# Side-chain replacements in a nanobody against a bacterial four-helix bundle protein

The target is a bacterial four-helix bundle protein: MNKITKFEDLLVWQEAMDLVESTYKIFNSSRDYGFLNQIQRSAVSIPSNIAEGYERQTSKEFVQYLYISKGSCGEYRTQLYISRRLNKIEQENFEFLLNKSQKISAMLVKLIKTRRENFS

The starting binder is a nanobody: QVQLQESGGGLVQAGGSLRLSCAASGSTARITAMGWYRQAPGKEREFVAGIRSFGFTYYADSVKGRFTISRDNDTVYLQMNSLKPEDTAVYYCAASRSSAALGSDEYDYWGQGTQVTVSS

Structure prediction before any mutation:
């Protein structure tokens, strides 16, 4: 699992896909479709931007998209806080998604650092 | 908490097939990965196969092309074809809330194991 030849091999992409699936499962019964659409869109954007950056021509472009993906982590996390505050999610599910989104953001920081070091 | 119950083990002749099942119960909404490990007498426990979000699958090199992992809701199956005496082991189901690297021991929940014996 250390060889990276496609974006599906990236651990951060796999973690982001886990977050997407968990978001859909945990919010499955929600009837607040406006909120649901927003948090699902933010979740999907995380792995989507990782994949798009990977397919771009340069490492600089990849880093730009990793930063966009990290921004989507921030949007998602904000929506999680809102959902908890409005009692749209139970505490244990909130903590689970929060911790996972924070892990993904940290992994993006680490990947960005690694790719920027390869610019030299 | 999550409980894992394996079934389907037994005695089979070399070249034969077996299908293992693992049913997860309890707080399963936060499970992101499930998999199979095995341990032969006098050997360390080793990864066999895993399944993750959206049905992505992973296999140890020793079982690729012979074993197939699949999932239906909270139940995971391991179809084992072209069995060899070297496949003799106790097979353990494992589940993780975290997407630990394949082959790591960071799975959160473990079953009690089911014996598979392949006679030559």
């Amino acid at each position: 699992m250390n060889k990276i030849t496609k974006f599906e091999d990236l651990l951060v992409w796999q973690e982001a896909m886990d977050l997407v699936e968990s978001t859909y499962k945990i919010f499955n019964s929600s009837r607040d479709y406006g909120f649901l659409n927003q948090i699902q869109r933010s979740a999907v954007s995380i792995p989507s931007n990782i994949a798009e950056g990977y397919e771009r021509q340069t490492s600089k472009e990849f880093v730009q998209y990793l930063y966009i993906s990290k921004g989507s982590c921030g949007e998602y996390r904000t929506q999680l806080y809102i959902s908890r505050r409005l009692n749209k999610i139970e505490q244990e599910n909130f903590e689970f998604l929060l911790n996972k989104s924070q892990k993904i953001s940290a992994m993006l920081v680490k990947l960005i650092k690694t790719r920027r070091e390869n610019f030299s | 908490q999550v409980q894992l119950q394996e079934s389907g083990g037994g005695l089979v002749q070399a070249g034969g097939s077996l299908r293992l099942s693992c049913a997860a119960s309890g707080s399963t909404a936060r499970i992101t990965a499930m998999g199979w490990y095995r341990q032969a007498p006098g050997k360390e426990r080793e990864f066999v196969a895993g399944i993750r979000s959206f049905g992505f699958t992973y296999y140890a090199d020793s079982v690729k092309g012979r074993f197939t992992i699949s999932r239906d809701n909270d139940t995971v199956y391991l179809q084992m074809n072209s069995l060899k005496p070297e496949d003799t082991a106790v097979y353990y189901c494992a589940a993780s809330r975290s997407s630990a690297a394949l082959g790591s021991d960071e799975y959160d929940y473990w079953g009690q194991g089911t014996q598979v014996t392949v006679s030559s």

Residues are numbered sequentially along each chain, not by an antibody scheme. All structures and binding effects below are computed, and none has been measured.

## The site

The nanobody lies against the target's helices. In the binder's first binding loop, CDR1, Arg30 reaches target Glu92, Asn93 and Phe96. In CDR2, Arg52 and Ser53 meet a polar stretch formed by target Gln14, Glu15, Asp18 and Glu21. Binder Phe54 covers target Met17 and Val20, and binder Phe56 rests on target Trp13. CDR3 hydrogen-bonds to target Asp18 and Lys103, while framework Arg71 pairs with target Glu21.

Each trial makes replacements in the binder, starting from the best design so far, and is judged against that design.

## Trial 1: arginine 30 to leucine, threonine 32 to asparagine, alanine 100 to serine

Arg30 forms a salt bridge with target Glu92, hydrogen-bonds to Asn93 and leans on Phe96. Thr32 touches target Asp18, while CDR3's Ala100 has no lasting partner.

For binding to the target, this set is predicted to be beneficial, and it is carried forward. Leu30 lies against target Glu92 and Phe96. Asn32 adds hydrogen bonds to target Glu21, Ser22 and Lys100, and Ser100 bonds to target Glu15, although binder Arg52 loses several contacts. The richer polar network may explain the gain, but no single replacement can take the credit.

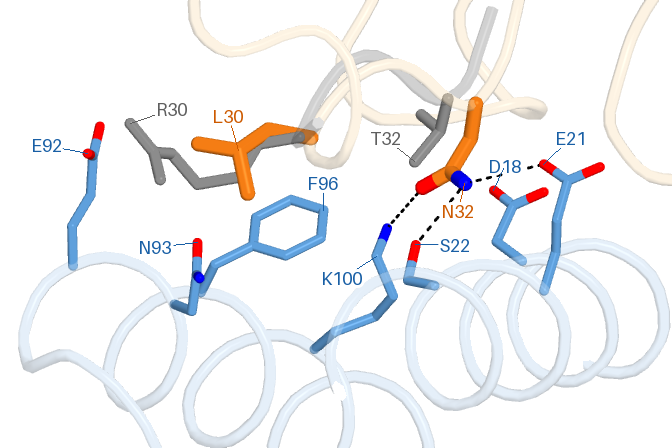
Threonine 32 to asparagine and arginine 30 to leucine near target Asp18, Ser22, Glu92 and Phe96, with old side chains gray, new ones orange and target residues blue. These views use one predicted model apiece and draw its polar contacts as dashes; a bond that most other predictions lack is treated as absent in the text.

## Trial 2: alanine 29 to phenylalanine, serine 98 to arginine

In CDR1, Ala29 grazes target Ser22, Lys25, Ile26 and Phe96. In CDR3, Ser98 hydrogen-bonds to target Glu15.

After these replacements, the predicted affinity is far lower, and no reliable bound arrangement emerges. Both add bulk, and the arginine may also be repelled by target Lys100 and Lys103.

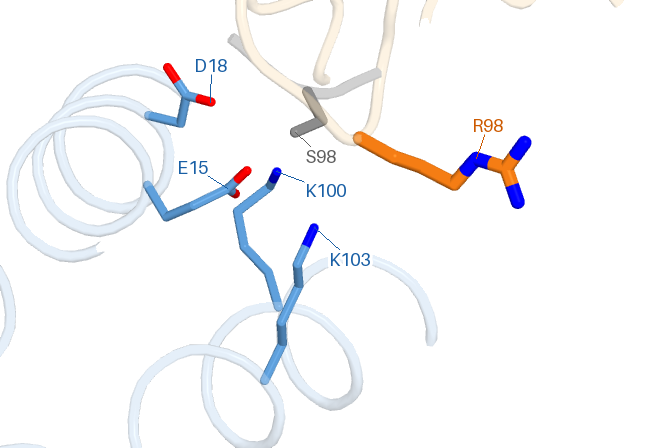
Serine 98 to arginine, laid onto the earlier design's pose, near target Glu15, Lys100 and Lys103.

## Trial 3: serine 27 to threonine, arginine 97 to asparagine, serine 98 to asparagine

CDR1's Ser27 brushes target Glu92. CDR3's Arg97 rests on target Phe96 and bonds through its backbone to target Lys100, while Ser98 bonds to target Glu15.

In the model, these replacements render the binder less sticky toward the target. Asn97 preserves the arginine's contacts, Asn98 switches to target Lys100, and Thr27 finds no partner. Binder Leu30 also leaves target Glu92. Losing the Glu15 bond is a doubtful explanation, since another takes its place.

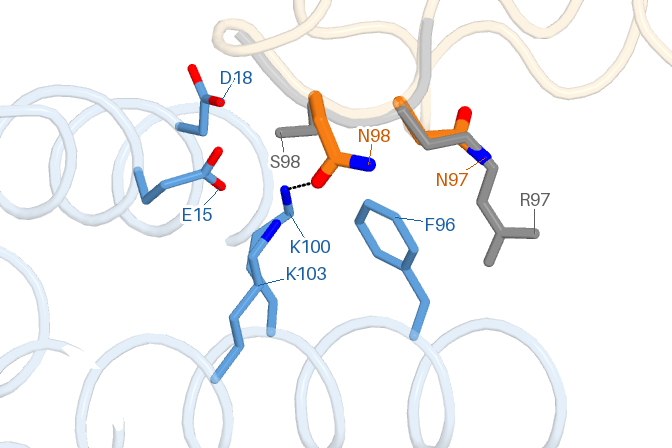
Serine 98 and arginine 97, each replaced by asparagine, near target Glu15, Phe96 and Lys100.

## Trial 4: leucine 30 to valine, serine 98 to glycine, serine 100 to lysine

Leu30 sits against target Glu92 and Phe96, and both serines hydrogen-bond to target Glu15.

What these replacements produce is weaker predicted binding. The shorter Val30 retains only target Phe96, and neither Gly98 nor binder Lys100 bonds to target Glu15. Binder Arg52 regains its links to target Gln14 and Glu15, apparently too little to compensate.

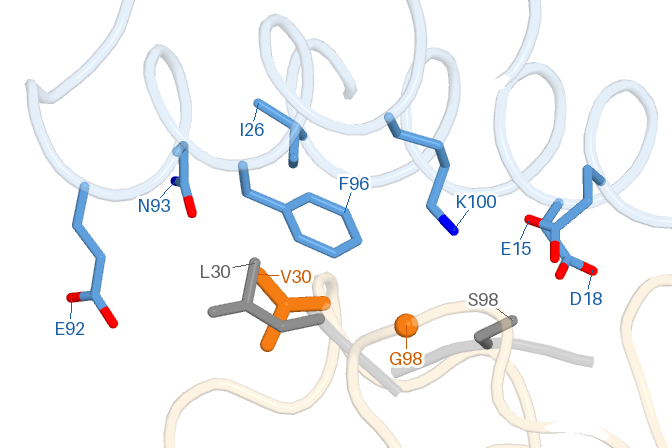
Leucine 30 to valine and serine 98 to glycine near target Glu15, Glu92 and Phe96.

## Trial 5: leucine 30 to arginine, asparagine 32 to glutamine, serine 98 to threonine

Leu30 contacts target Glu92 and Phe96, Asn32 bonds to target Glu21, Ser22 and Lys100, and Ser98 bonds to target Glu15.

For predicted binding, the combination is strongly detrimental, leaving no trustworthy model of the complex. The starting design accommodated Arg30, so the longer amide or the branched threonine may contribute.

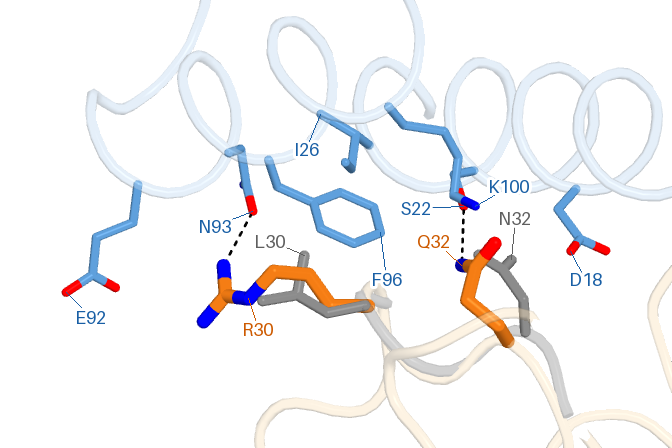
Asparagine 32 to glutamine and leucine 30 to arginine near target Ser22, Glu92, Phe96 and Lys100.

## Trial 6: leucine 30 to aspartate, phenylalanine 56 to leucine

Leu30 lies against target Glu92 and Phe96, and Phe56 against target Trp13.

After this pair, the computed affinity is much lower, and the binder cannot be placed with confidence. Aspartate would bring a negative charge beside target Glu92 and a nonpolar ring, a plausible mismatch, though Leu56 may share the blame.

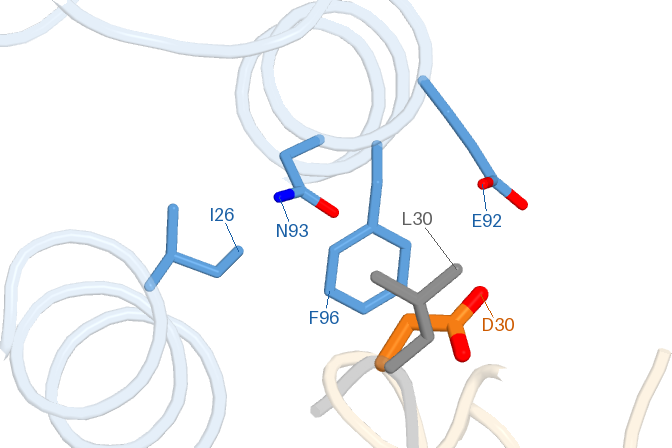
Leucine 30 to aspartate, laid onto the earlier design's pose, near target Ile26, Glu92 and Phe96.

## Trial 7: serine 99 to glycine

Ser99, in CDR3, hydrogen-bonds to target Asp18 through both side chain and backbone.

This replacement is predicted to render the binder stickier, and it is kept. Gly99 only skims target Asp18, and binder Ser98 releases target Glu15. However, binder Arg52 recovers target Gln14 and Glu15, and Leu30 reaches target Ile26. Glycine's small size and flexibility may let the loops settle better, so removing hydrogen bonds need not be a net loss.

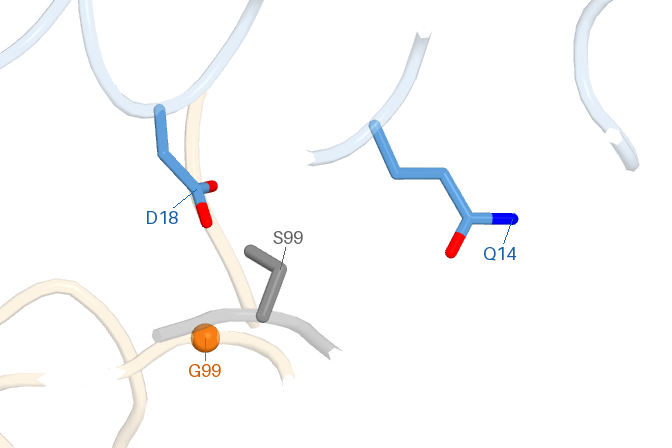
Serine 99 to glycine near target Gln14 and Asp18.

## Trial 8: phenylalanine 56 to arginine

The Phe56 ring rests on target Trp13.

What the replacement produces is essentially unaltered predicted binding, so it is not adopted. Arg56 still lies against the tryptophan, as arginine's long chain and flat tip allow, and adds a salt bridge to target Asp18 with no evident benefit.

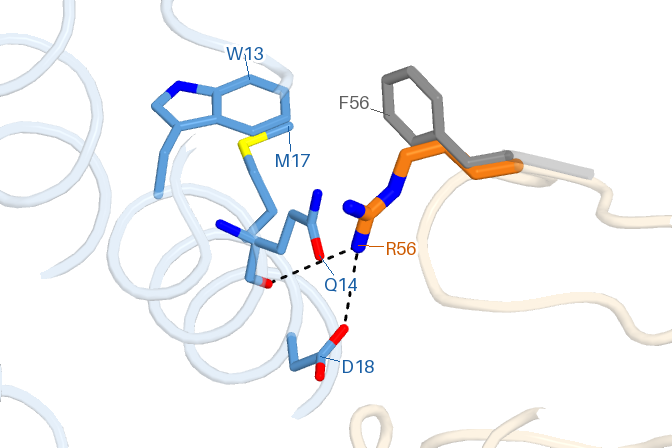
Phenylalanine 56 to arginine near target Trp13 and Asp18.

## Trial 9: phenylalanine 56 to arginine, serine 98 to aspartate

Phe56 contacts target Trp13, while Ser98 now only brushes target Lys100 and Lys103.

For binding to the target, the pair is predicted to be beneficial, and both are carried forward. Arg56 stays on target Trp13, and Asp98 forms a salt bridge with target Lys103. Since Arg56 alone was neutral, the gain probably comes from the aspartate, whose attraction to the lysine seems to outweigh the nearby like charge of target Glu15.

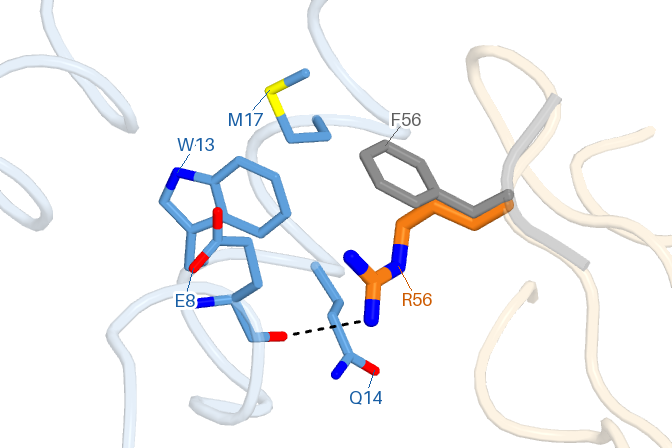
Phenylalanine 56 to arginine near target Glu8, Trp13 and Met17.

## Trial 10: alanine 33 to valine

Ala33, in CDR1, makes no persistent contact with the target.

After the replacement, the predicted affinity is far lower. Val33 makes no contact either, yet binder Leu30 loses target Ile26, Arg97 loses a salt bridge to target Glu92, and Arg56 moves from target Trp13 to Asp9. The branched side chain probably acts indirectly, displacing the surrounding loops.

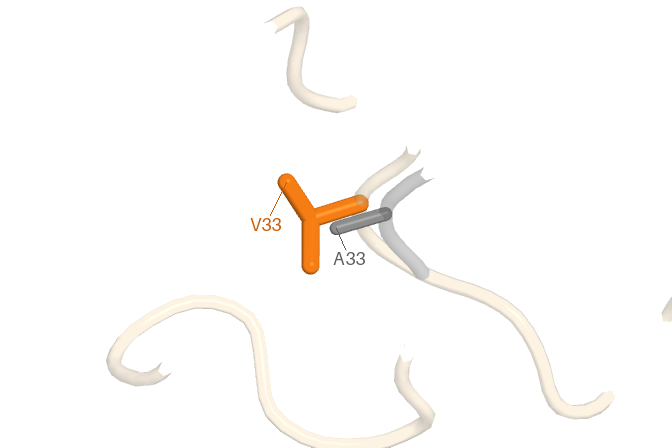
Alanine 33 to valine, with no target residue close enough to be drawn.

## Trial 11: serine 27 to asparagine, glycine 103 to serine

Ser27 grazes target Glu92, and CDR3's Gly103 has no regular partner.

In the model, these replacements render the binder no more or less sticky, and they are not kept. Asn27 hydrogen-bonds to target Glu92 and Asn93, while Ser103 stays unengaged. Binder Leu30 and Arg56 lose target Ile26 and Trp13 respectively, which may cancel the gain.

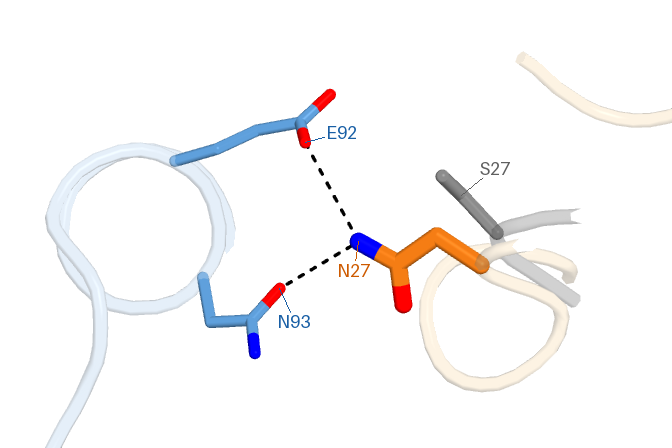
Serine 27 to asparagine near target Glu92 and Asn93.

## Trial 12: asparagine 32 to glutamine, arginine 56 to tyrosine

Asn32 touches target Asp18 and bonds to target Ser22 and Lys100. Arg56 lies on target Trp13.

What the pair produces is much weaker predicted binding. Gln32 loses the bond to target Lys100, and Tyr56 leaves target Trp13 for Asn2, Glu8, Asp9 and Gln14. Binder Leu30 slips off target Glu92 and Asn93. The binder appears to shift, and its new contacts seem poor substitutes.

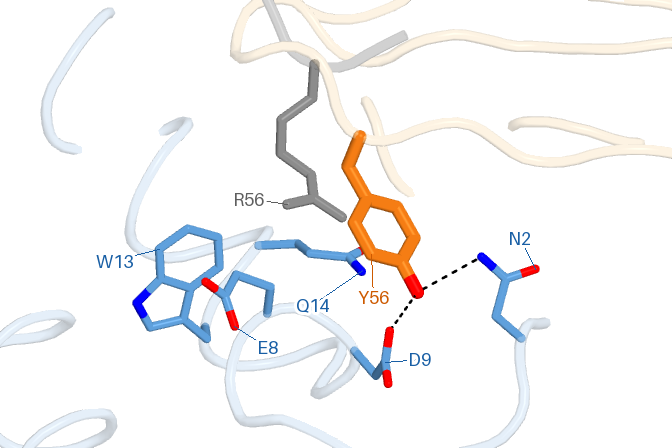
Arginine 56 to tyrosine near target Asn2, Asp9 and Trp13.

## Trial 13: leucine 30 to isoleucine, glycine 99 to aspartate

Leu30 nestles among target Ile26, Glu92, Asn93 and Phe96. Gly99 skims target Asp18.

For predicted binding, the pair is severely detrimental, and no convincing complex results. Asp99 would face another aspartate, and isoleucine branches closer to the backbone than leucine does. Either could disturb the fit.

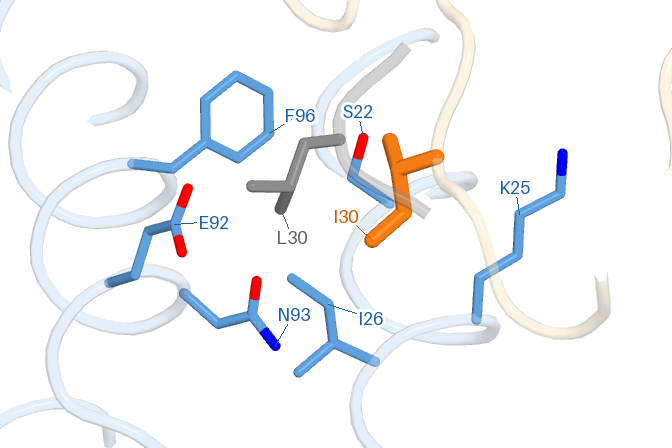
Leucine 30 to isoleucine near target Ile26, Glu92, Asn93 and Phe96.

## Trial 14: asparagine 32 to arginine, arginine 56 to methionine, serine 100 to lysine

Asn32 bonds to target Ser22 and Lys100, Arg56 contacts target Trp13, and Ser100 now bonds to target Lys103.

After these replacements, the expected affinity is far lower, with no dependable binding geometry. Long, positive side chains at 32 and 100 may crowd and repel the target's lysines, though the methionine's part is unknown.

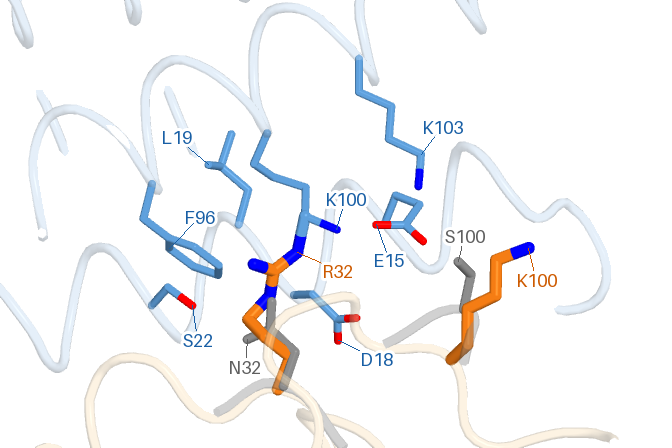
Asparagine 32 to arginine and serine 100 to lysine near target Ser22, Lys100 and Lys103.

## Trial 15: arginine 52 to tyrosine, serine 100 to lysine

Arg52 hydrogen-bonds to target Gln14 and forms salt bridges with target Glu15 and Asp18. Ser100 bonds to target Lys103.

These replacements are predicted to render the binder far less sticky, and its placement becomes uncertain. Tyrosine cannot supply the salt bridges. Lysine at 100 still allowed a defined complex in trial 4, which casts more suspicion on the tyrosine.

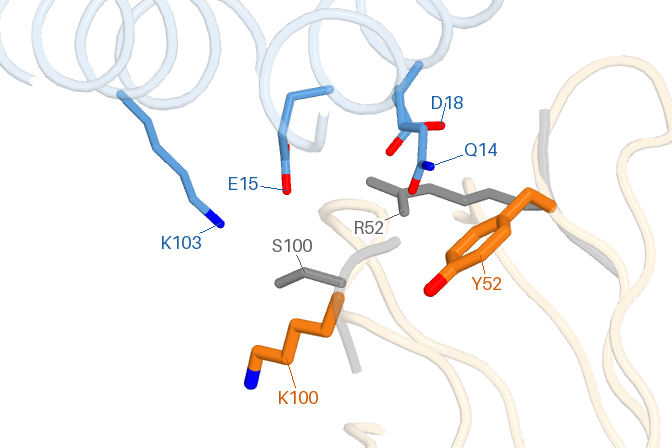
Arginine 52 to tyrosine and serine 100 to lysine, laid onto the earlier design's pose, near target Glu15, Asp18 and Lys103.

## Trial 16: alanine 29 to tyrosine, serine 53 to threonine

Ala29 lightly touches target Ser22, Lys25, Ile26 and Phe96. Ser53 bonds to the side chain and backbone of target Asp18 and contacts target Glu21.

What the pair produces is far weaker computed binding. Tyr29 engages target Lys25, Ile26 and Asn93, but binder Leu30 loses target Ile26, Glu92 and Asn93. Thr53 bonds to target Glu21 instead of Asp18. Both larger side chains seem to gain contacts at the expense of established ones.

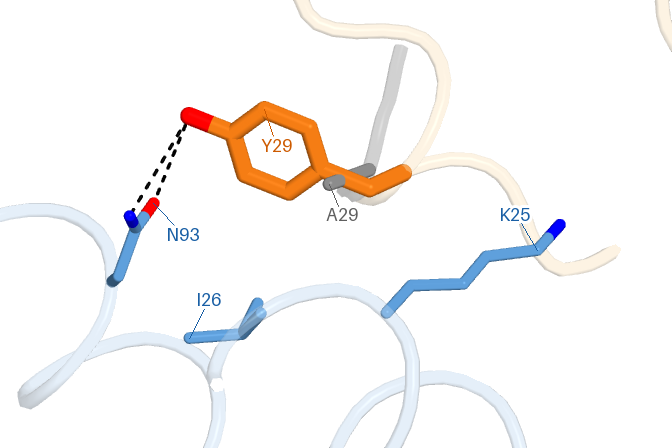
Alanine 29 to tyrosine near target Lys25, Ile26 and Asn93.

## Trial 17: phenylalanine 54 to leucine, serine 100 to tyrosine

Phe54 covers target Met17, Val20 and Glu21, and its backbone bonds to the glutamate. Ser100 bonds to target Lys103.

For binding, the pair is predicted to be highly detrimental, with no credible docked arrangement. Leucine may cover the nonpolar patch less fully, or tyrosine may be too large for the serine's place.

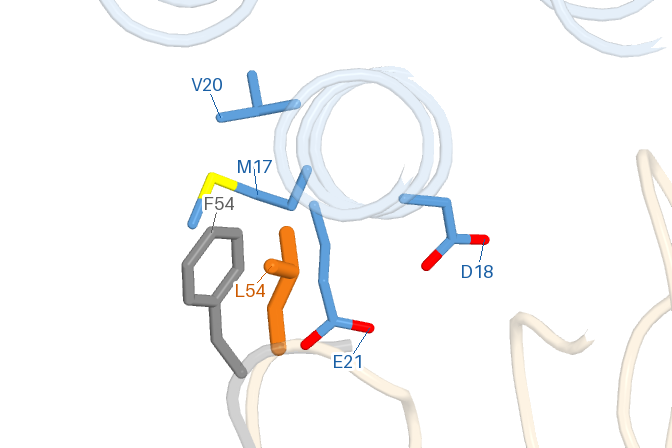
Phenylalanine 54 to leucine, laid onto the earlier design's pose, near target Met17, Val20 and Glu21.

## Trial 18: arginine 52 to leucine

Arg52 engages target Gln14, Glu15 and Asp18.

After this replacement, the predicted affinity is far lower, and the model finds no reliable way to seat the binder. This isolates position 52. Leucine, like tyrosine, lacks the positive charge that the acidic patch appears to need.

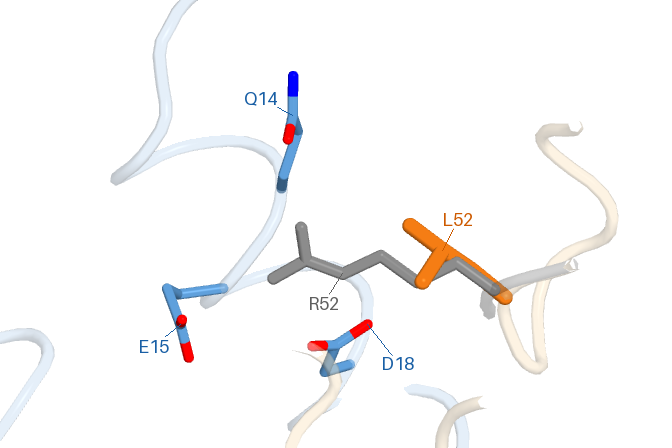
Arginine 52 to leucine, laid onto the earlier design's pose, near target Gln14, Glu15 and Asp18.

## The best design overall

The design from trial 9 is the best: QVQLQESGGGLVQAGGSLRLSCAASGSTALINAMGWYRQAPGKEREFVAGIRSFGRTYYADSVKGRFTISRDNDTVYLQMNSLKPEDTAVYYCAASRDGSALGSDEYDYWGQGTQVTVSS

It carries Leu30, Asn32, Arg56, Asp98, Gly99 and Ser100. Its interface is modelled with confidence, and its predicted binding is far better than the starting design's.

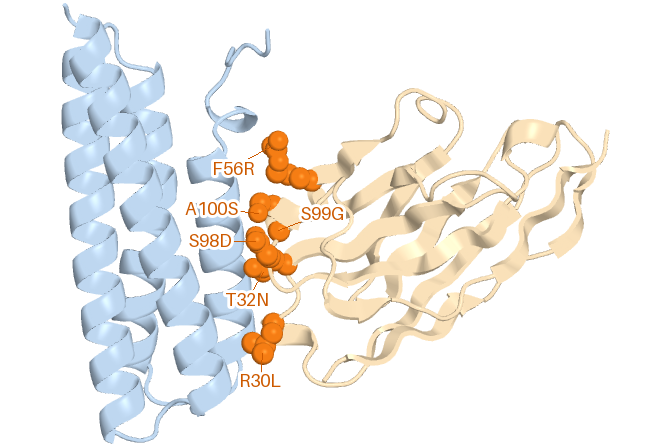
The whole final complex, with the target pale blue, the binder pale orange and side chains that differ from the start as orange spheres.

## What this target wants from a binder

The predictions favor matching the target's charges locally. Binder Arg52 serves target Glu15 and Asp18, and Asp98 pairs with target Lys103. Binder Arg71 and Arg97 meet target Glu21 and Glu92, although neither is tested alone.

They also favor compact polar side chains between these charges: Asn32 for target Ser22 and Lys100, Ser53 for target Asp18, and Ser100 for target Lys103. Nonpolar surfaces are covered by Leu30, at target Ile26 and Phe96, and Phe54, at target Met17 and Val20. These preferences rest on combined replacements and are less certain. Against target Trp13, phenylalanine and arginine at 56 serve about equally well.

Small residues are favored at binder positions 33 and 99, and probably 29. The predictions argue most directly against replacing Arg52 with an uncharged residue or enlarging Ala33. More tentatively, they argue against acids at 30 or 99, positive charges at 32, 98 or 100, and bulk that wins new contacts by displacing existing ones.